# Mutations at the interface of a nanobody with an antibiotic biosynthesis monooxygenase

The surface covered by the nanobody comprised a helical stretch of the target, bearing both charged and nonpolar side chains, and the adjoining β-strands. The target was an antibiotic biosynthesis monooxygenase from Rhodanobacteraceae, or possibly one domain of it, and the binder was a 126-residue VHH. All structures and effects on binding were computational judgments drawn from predicted complexes, and none was measured.

Target sequence: MATALSVSPALSVFRIDRFTVPEKALGRFVAQLRQTQQALDLLPGCLQNLVLTQPAVEGAYGVMTVVEWADEDAFVEARAVMRRTYDEVSFDPMAFMTELGVTADMGTYHRLIGM

Starting nanobody: QVQLVESGGGLVQAGGSLRLSCAASGRTSSLSDMGWFRQAQGKEREFVATIYLSVGRTYYTNSVKGRFTISRDDATNTVYLQMNSLKPEDTAIYYCAAQDDNSWFILDSEKDANYWGQGTQVTVSS

Modelled complex:
Amino acid sequence: MATALSVSPALSVFRIDRFTVPEKALGRFVAQLRQTQQALDLLPGCLQNLVLTQPAVEGAYGVMTVVEWADEDAFVEARAVMRRTYDEVSFDPMAFMTELGVTADMGTYHRLIGM
Amino acid sequence: QVQLVESGGGLVQAGGSLRLSCAASGRTSSLSDMGWFRQAQGKEREFVATIYLSVGRTYYTNSVKGRFTISRDDATNTVYLQMNSLKPEDTAIYYCAAQDDNSWFILDSEKDANYWGQGTQVTVSS
């Protein structure tokens, strides 16, 4: 039976970030990204953690991260924990990306119910 | 394209209470978090409280825990800050802030805010 589209708060939350990374910056960007994604893997409720890439176009690579959290509470706690973690080591990811010329398109997604 | 308008500031004696309101308008469906910051004269603006709009999870700076409560009314796109047991050191301009769903962190630093209100003065006399 076909159902109306809905979002369930009890379902996984996907955080999907897409980065455009200049070739010159790729090494430094990926080194930092690895540390970030390893830290996320250790957090409660991290169900999936993918780092994807596509070939360079006009001197820039596409890099995409897909992280699945068990629920909204796990997701918001991860954001809180990561803030504290970066503050402890004085790391500013926005300043870092600006220095490298990296841009990002970030978003939060849920499964489309009835698919 | 989000506008934030604060209200509810004023003068109050130490030990008293105030309730601040922040009404959001515009493209509010893109917001993930709303919160309150404050700036005392001669100081940098500091985090006070934030709420994650999806499930209502809240976070507070240590100096206000147990005294301040952030809450929301989704029907009116309004966030409140109930301030109890006010102290002279709570005197500041209080700013509402909001964050789009485009940050890695909760809204607990001014670097993470996409939108700001005009501010409302809270003065706590001893």
């Amino acid at each position: 039976m076909a159902t109306a589209l809905s979002v369930s708060p009890a379902l996984s939350v996907f955080r999907i970030d897409r980065f455009t990374v200049p070739e010159k910056a790729l090494g430094r960007f990926v080194a930092q990204l690895r540390q970030t994604q390893q830290a996320l893997d250790l957090l409660p409720g991290c169900l999936q953690n993918l780092v994807l890439t596509q070939p360079a176009v006009e001197g820039a690579y596409g890099v995409m991260t897909v992280v699945e959290w068990a629920d909204e509470d796990a997701f918001v706690e991860a954001r809180a924990v990561m803030r504290r973690t970066y503050d402890e080591v004085s790391f500013d990811p926005m300043a870092f990306m600006t220095e490298l010329g990296v841009t990002a398109d970030m978003g939060t997604y849920h499964r489309l119910i009835g698919m | 394209q989000v506008q934030l308008v604060e209200s509810g500031g004023g003068l109050v004696q130490a030990g008293g209470s105030l309730r601040l309101s922040c009404a959001a308008s515009g493209r509010t469906s893109s917001l993930s978090d709303m919160g309150w910051f404050r700036q005392a004269q001669g100081k940098e603006r500091e985090f006070v409280a934030t709420i994650y709009l999806s499930v209502g999870r809240t976070y507070y700076t240590n100096s206000v825990k147990g005294r301040f409560t952030i809450s929301r009314d989704d029907a009116t796109n309004t966030v409140y800050l109930q301030m109890n047991s006010l102290k002279p050191e709570d005197t500041a301009i209080y700013y509402c802030a909001a964050q789009d769903d485009n940050s890695w962190f909760i809204l607990d630093s001014e670097k993470d805010a996409n939108y700001w209100g005009q501010g409302t003065q809270v003065t706590v006399s001893s």

Residues were numbered sequentially along each chain, without an antibody numbering scheme. In the starting model, the binder's CDR2 lay against target Glu72 through Ala80, CDR1 reached target Arg79, and CDR3 spanned the helical region and the strands. This design served as the first lead, and each candidate was made from the current lead and compared with it.

## 1. D112N

When D112N was tried, predicted binding dropped sharply. Asp112, in the binder's CDR3, had formed a salt bridge with target Arg83. Asparagine has nearly the same shape but no charge, and the candidate could not be placed reliably on the target. The negative charge therefore appeared to matter.

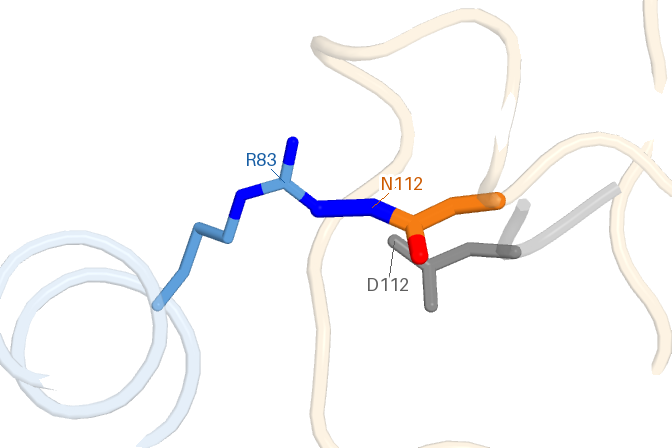
D112N near target Arg83, with the old side chain in gray, the new one in orange and target residues in blue. In every panel, a dashed line is a polar contact in that particular model; the description keeps to bonds found in a majority of the models.

## 2. Y59I

Modelled engagement of the target by the Y59I variant waned greatly. The binder's Tyr59, in CDR2, had rested on target Val76 and Ala80 and hydrogen-bonded to target Glu77. No dependable complex emerged with isoleucine, whose shorter, branched side chain may have been unable to cover this patch as a flat ring did.

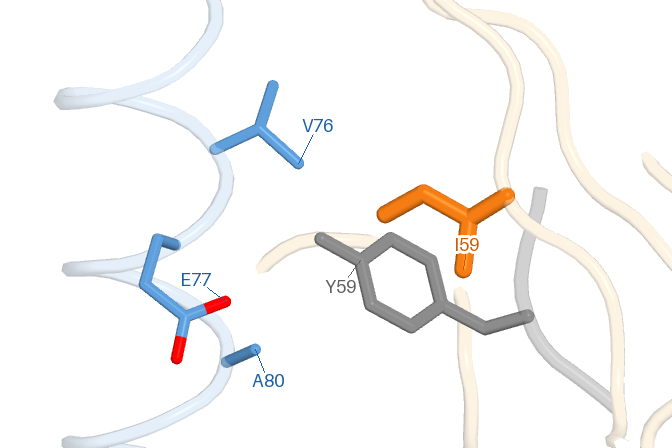
Y59I with target Val76, Glu77 and Ala80.

## 3. S32I+S54R

S32I+S54R produced tighter predicted binding, and this candidate became the current lead. In the binder's CDR2, Ser54 had hydrogen-bonded to target Glu72, whereas Arg54 lay along that glutamate and formed a salt bridge with it. In CDR1, Ser32 had only grazed target Arg79, and Ile32 brushed both that residue and target Phe75. The new charge pair was a plausible source of the gain, but neither mutation was made alone.

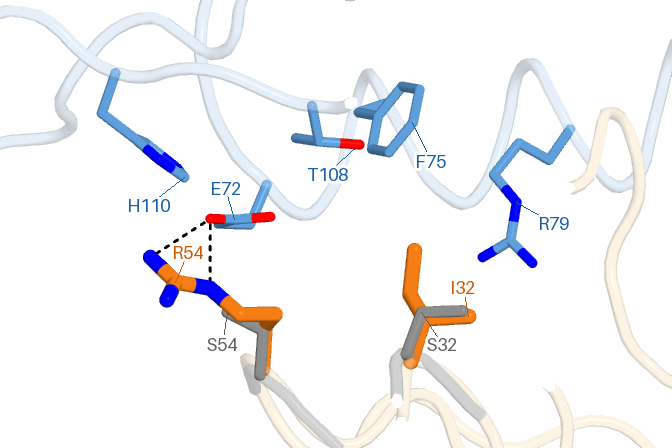
S32I+S54R with target Glu72, Phe75, Arg79, Thr108 and His110.

## 4. D101F+K111A

Introducing D101F+K111A brought a decline in predicted binding, so the lead was retained. Both positions lay in the binder's CDR3. Asp101 had hydrogen-bonded to target Thr108, while Phe101 made only glancing contact with target Arg15 and Met106 through Thr108. Ala111 gave up the salt bridge that Lys111 had made with target Asp92. Either lost polar interaction could have been responsible.

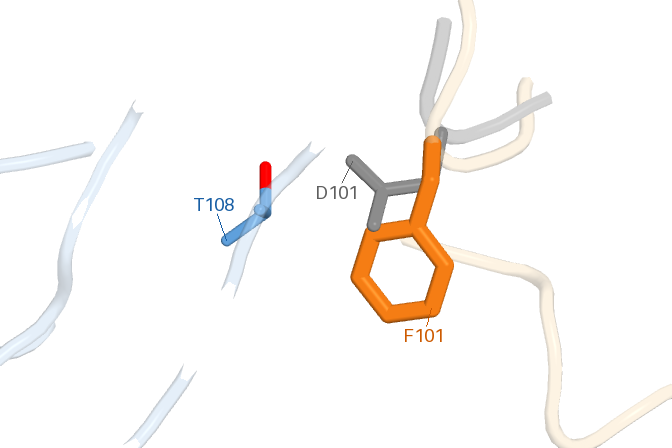
D101F beside target Thr108.

## 5. R54Q+Y59W

The R54Q+Y59W candidate underperformed the current lead in the prediction. The binder's Gln54 touched target Val7 and Glu72 but could not preserve the salt bridge. Its Trp59 still covered target Val76 and Ala80, without the hydrogen bond to target Glu77. New contacts elsewhere, including a salt bridge from binder Asp101 to target Arg15, did not compensate. The cost could not be divided between the mutations.

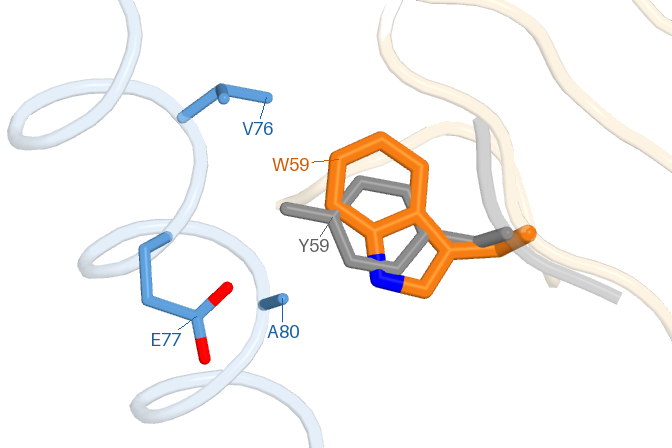
Y59W with target Val76, Glu77 and Ala80.

## 6. R54T+R57K

In terms of computed binding, the R54T+R57K variant was impaired. The binder's Thr54 stayed against target Glu72 without a charge to pair with it. Nearby in CDR2, Arg57 had formed salt bridges with target Asp73 and Glu77, whereas Lys57 kept the Glu77 pairing and the contact with target Val76. Weaker charge complementarity with this acidic patch was a possible cause, although neither mutation was isolated.

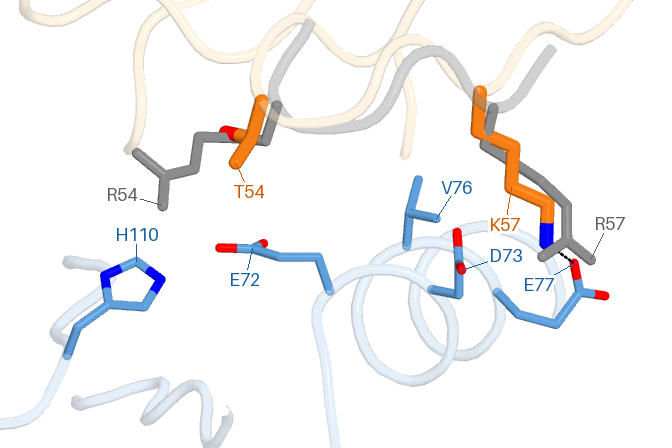
R54T+R57K with target Glu72, Asp73, Val76, Glu77 and His110.

## 7. N102S

With N102S, predicted binding held roughly steady, and the mutation was not carried forward. The binder's Asn102, in CDR3, had lain against target Met106 and hydrogen-bonded to its backbone, while the shorter serine scarcely reached it. Binder Asp101 gained contact with target Gly107 and a hydrogen bond to the backbone of target Thr108, which may have offset the loss.

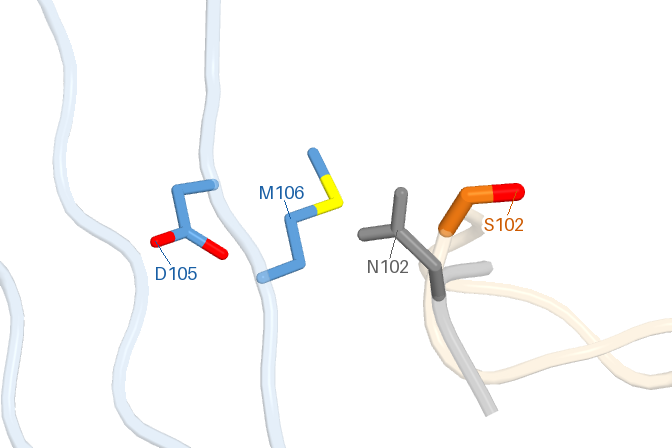
N102S beside target Asp105 and Met106.

## 8. F105P

Predicted engagement by the F105P variant weakened greatly. The ring of the binder's Phe105, in CDR3, had nestled among target Met82, Arg83, Tyr86 and Pro93. Proline retained the backbone hydrogen bond to target Arg79 but, of that group, touched only Arg83. The salt bridge from binder Lys111 to target Asp92 also disappeared. The largely nonpolar site probably needed a bulky side chain, though proline may also have distorted the loop.

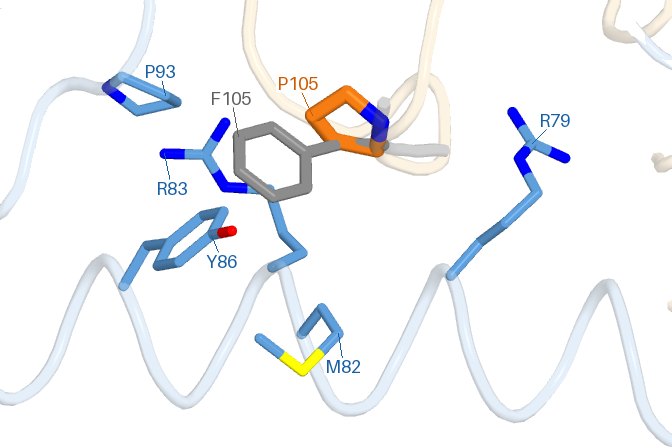
F105P with target Arg79, Met82, Arg83, Tyr86 and Pro93.

## 9. D101N

D101N resulted in weaker modelled binding. The binder's Asn101 hydrogen-bonded to target Thr108 just as aspartate had, so the direct contacts did not explain the decline. The missing charge may have mattered, since Asp101 paired with target Arg15 in some other models.

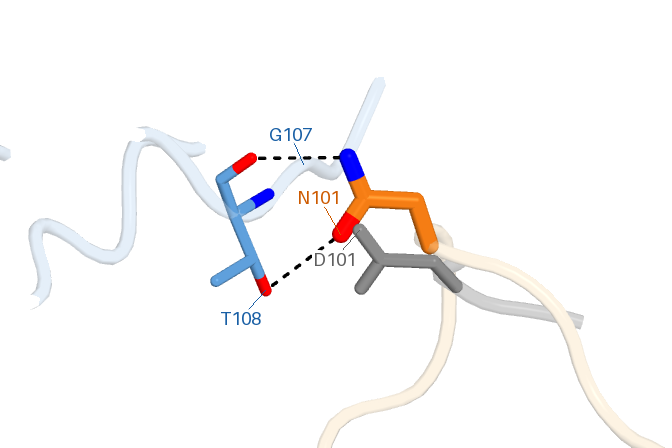
D101N beside target Gly107 and Thr108.

## 10. D101P+I106Y

Introducing D101P+I106Y led to a large decline in predicted binding. The binder's Pro101 rested on target Gly107 and lost the hydrogen bond to target Thr108. Also in CDR3, Ile106 had fitted against target Arg79 and Ala80, but Tyr106 only skimmed target Arg79 and Arg83. Binder Tyr59 lost its hold on target Glu77 and Ala80 as well. This suggested a wider disturbance of the fit, to which either mutation could have contributed.

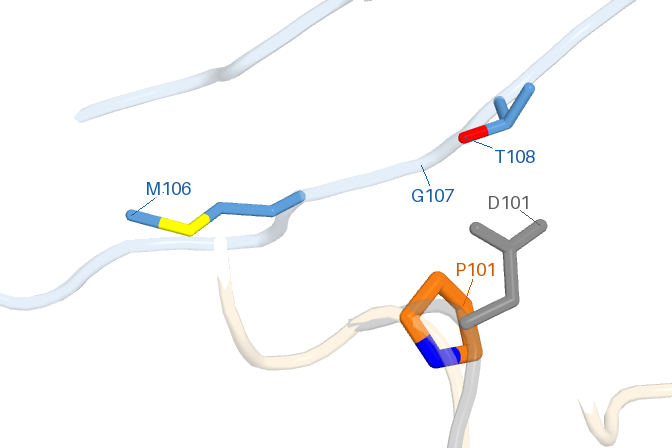
D101P with target Met106, Gly107 and Thr108.

## 11. Y52R

The Y52R candidate was computed to fall far short of the current lead. The binder's Tyr52, in CDR2, had hydrogen-bonded to target Glu72 while lying against that residue and target Phe75 and Val76. With arginine, the binding orientation was uncertain. Although an acid was close by, a flexible cation was presumably a poor substitute for a ring on this partly hydrophobic surface.

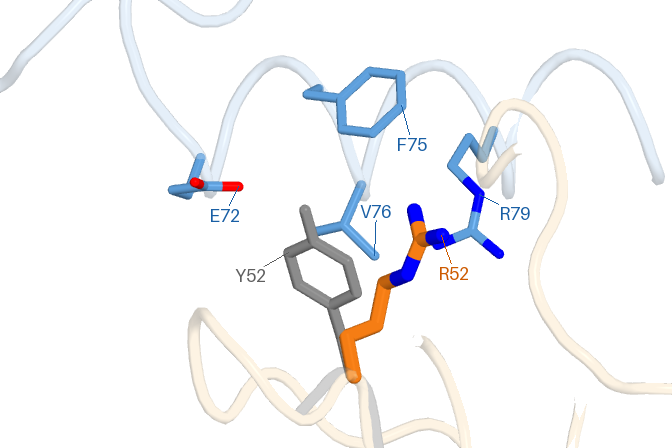
Y52R, superimposed on the lead's pose, with target Glu72, Phe75, Val76 and Arg79.

## 12. R54Y

For predicted binding, the R54Y variant was severely impaired. The binder's Tyr54 contacted target Val7, Glu72 and His110, but the salt bridge to Glu72 was gone. This single mutation supported a preference for arginine beside the acid, although the bulk of the rigid ring may have added to the penalty.

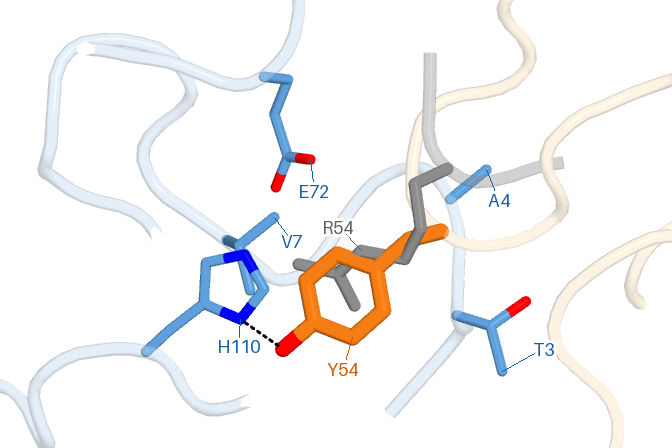
R54Y with target Thr3, Ala4, Val7, Glu72 and His110.

## 13. Y52K+D112K

When Y52K+D112K was tried, modelled binding fell steeply. The mutations removed the binder's ring from target Phe75 and Val76 and put a positive charge where its aspartate had paired with target Arg83. No reliable arrangement of the complex was obtained. The result agreed with the earlier single mutations at both positions, without showing which lysine cost more.

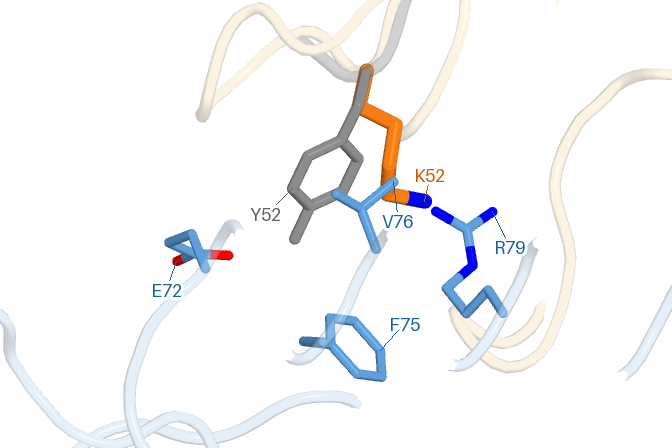
Y52K, superimposed on the lead's pose, with target Glu72, Phe75, Val76 and Arg79.

## 14. D33N

Predicted engagement by the D33N variant was essentially unchanged, and the lead was kept. The binder's Asp33, in CDR1, had formed a salt bridge with target Arg79, whereas asparagine made no consistent contact. Meanwhile, binder Asp101 gained a salt bridge and a backbone hydrogen bond with target Arg15. The original pairing either contributed little or was compensated for.

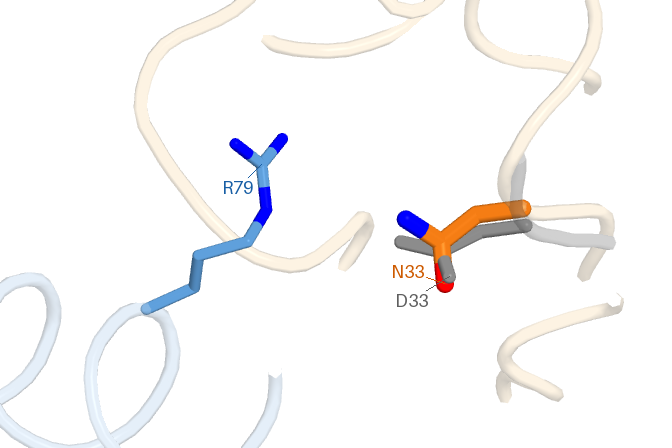
D33N near target Arg79.

## 15. Y59F

Y59F yielded tighter predicted binding and became the current lead. The binder's Phe59 remained on target Val76 and Ala80 but lacked the hydroxyl that had bonded to target Glu77. Binder Ile32 settled against target Arg79, and binder Arg57 lost its salt bridge to target Asp73. The ring thus appeared to be the useful part of the tyrosine. Burying a hydroxyl may have cost more than its hydrogen bond returned.

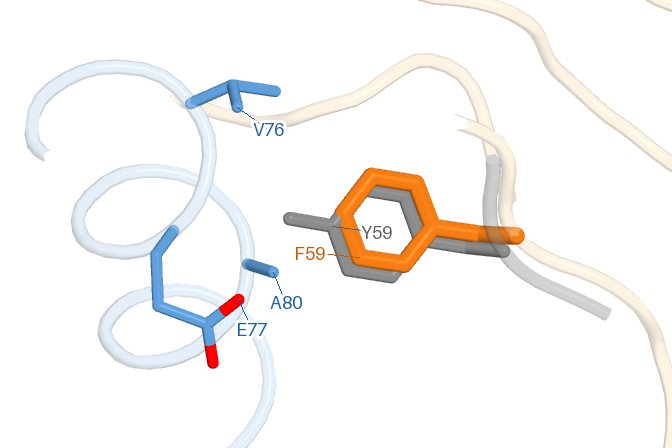
Y59F with target Val76, Glu77 and Ala80.

## 16. F59D

Introducing F59D caused a large decline in computed binding. The binder's Asp59 made no lasting contact in place of the ring on target Val76 and Ala80, and binder Arg54 came away from target Thr108. A short, charged side chain probably left the nonpolar patch uncovered and may have been repelled by target Glu77.

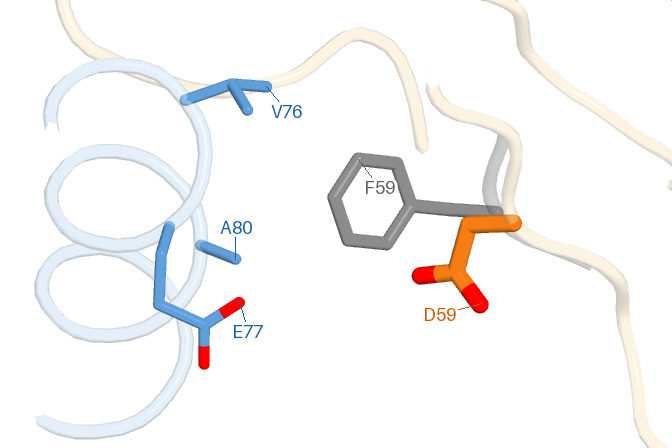
F59D with target Val76, Glu77 and Ala80.

## 17. N114H

The N114H candidate outperformed the current lead in the prediction and replaced it. Neither asparagine nor histidine at this position in the binder's CDR3 contacted the target consistently, so direct contacts offered no explanation. Elsewhere, binder Arg54 gained a hydrogen bond to target Thr108, and binder Asp101 drew against target Gly107 and Thr108, while binder Gln99 lost its hydrogen bond to target Arg79. An indirect effect on loop conformation was possible.

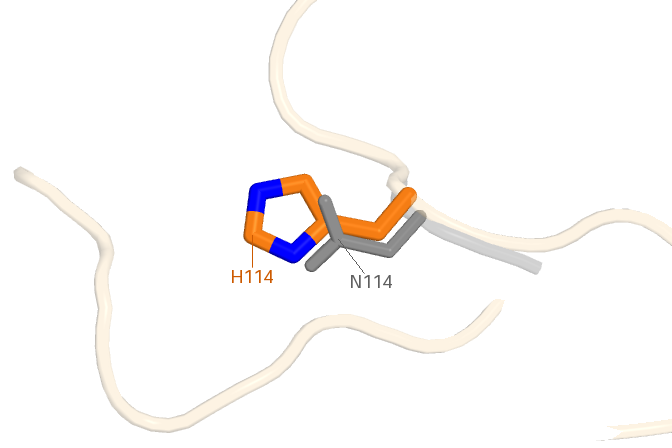
N114H, with no target residue near enough to be drawn.

## Final design and interface preferences

The best design overall carried S32I+S54R+Y59F+N114H. Its interface was modelled with confidence, and its predicted binding was far better than that of the starting nanobody.

Final nanobody: QVQLVESGGGLVQAGGSLRLSCAASGRTSSLIDMGWFRQAQGKEREFVATIYLRVGRTFYTNSVKGRFTISRDDATNTVYLQMNSLKPEDTAIYYCAAQDDNSWFILDSEKDAHYWGQGTQVTVSS

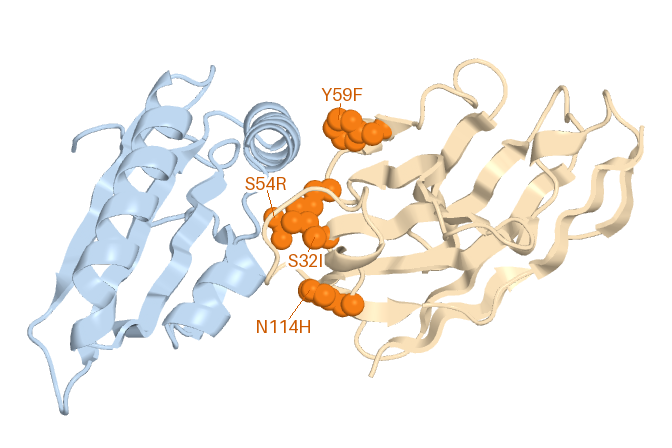
The final complex, with the target in pale blue, the binder in pale orange and side chains that differ from the start as orange spheres.

The predictions favored aromatic rings on the target's nonpolar patches: binder Tyr52 on target Phe75 and Val76, binder Phe59 on target Val76 and Ala80, and binder Phe105 among target Met82, Arg83, Tyr86 and Pro93. Binder Trp104 lay against target Phe19, Pro93, Met94, Met97 and Met106, but was never varied.

Around these rings, the models favored acids at binder position 112, facing target Arg83, and at position 101, beside target Thr108. Arginine was preferred at binder position 54, against target Glu72, although in the final model it hydrogen-bonded to target Thr108 and no longer formed the salt bridge. Support for binder Ile32, Arg57, Ile106 and Lys111 came only from paired mutations, and His114 seemed to act indirectly. Binder positions 33 and 102 each tolerated a conservative change.

The predictions argued against replacing the tested rings with charged or smaller nonaromatic side chains, neutralizing the binder's Asp101 or Asp112, or placing tyrosine at its position 54.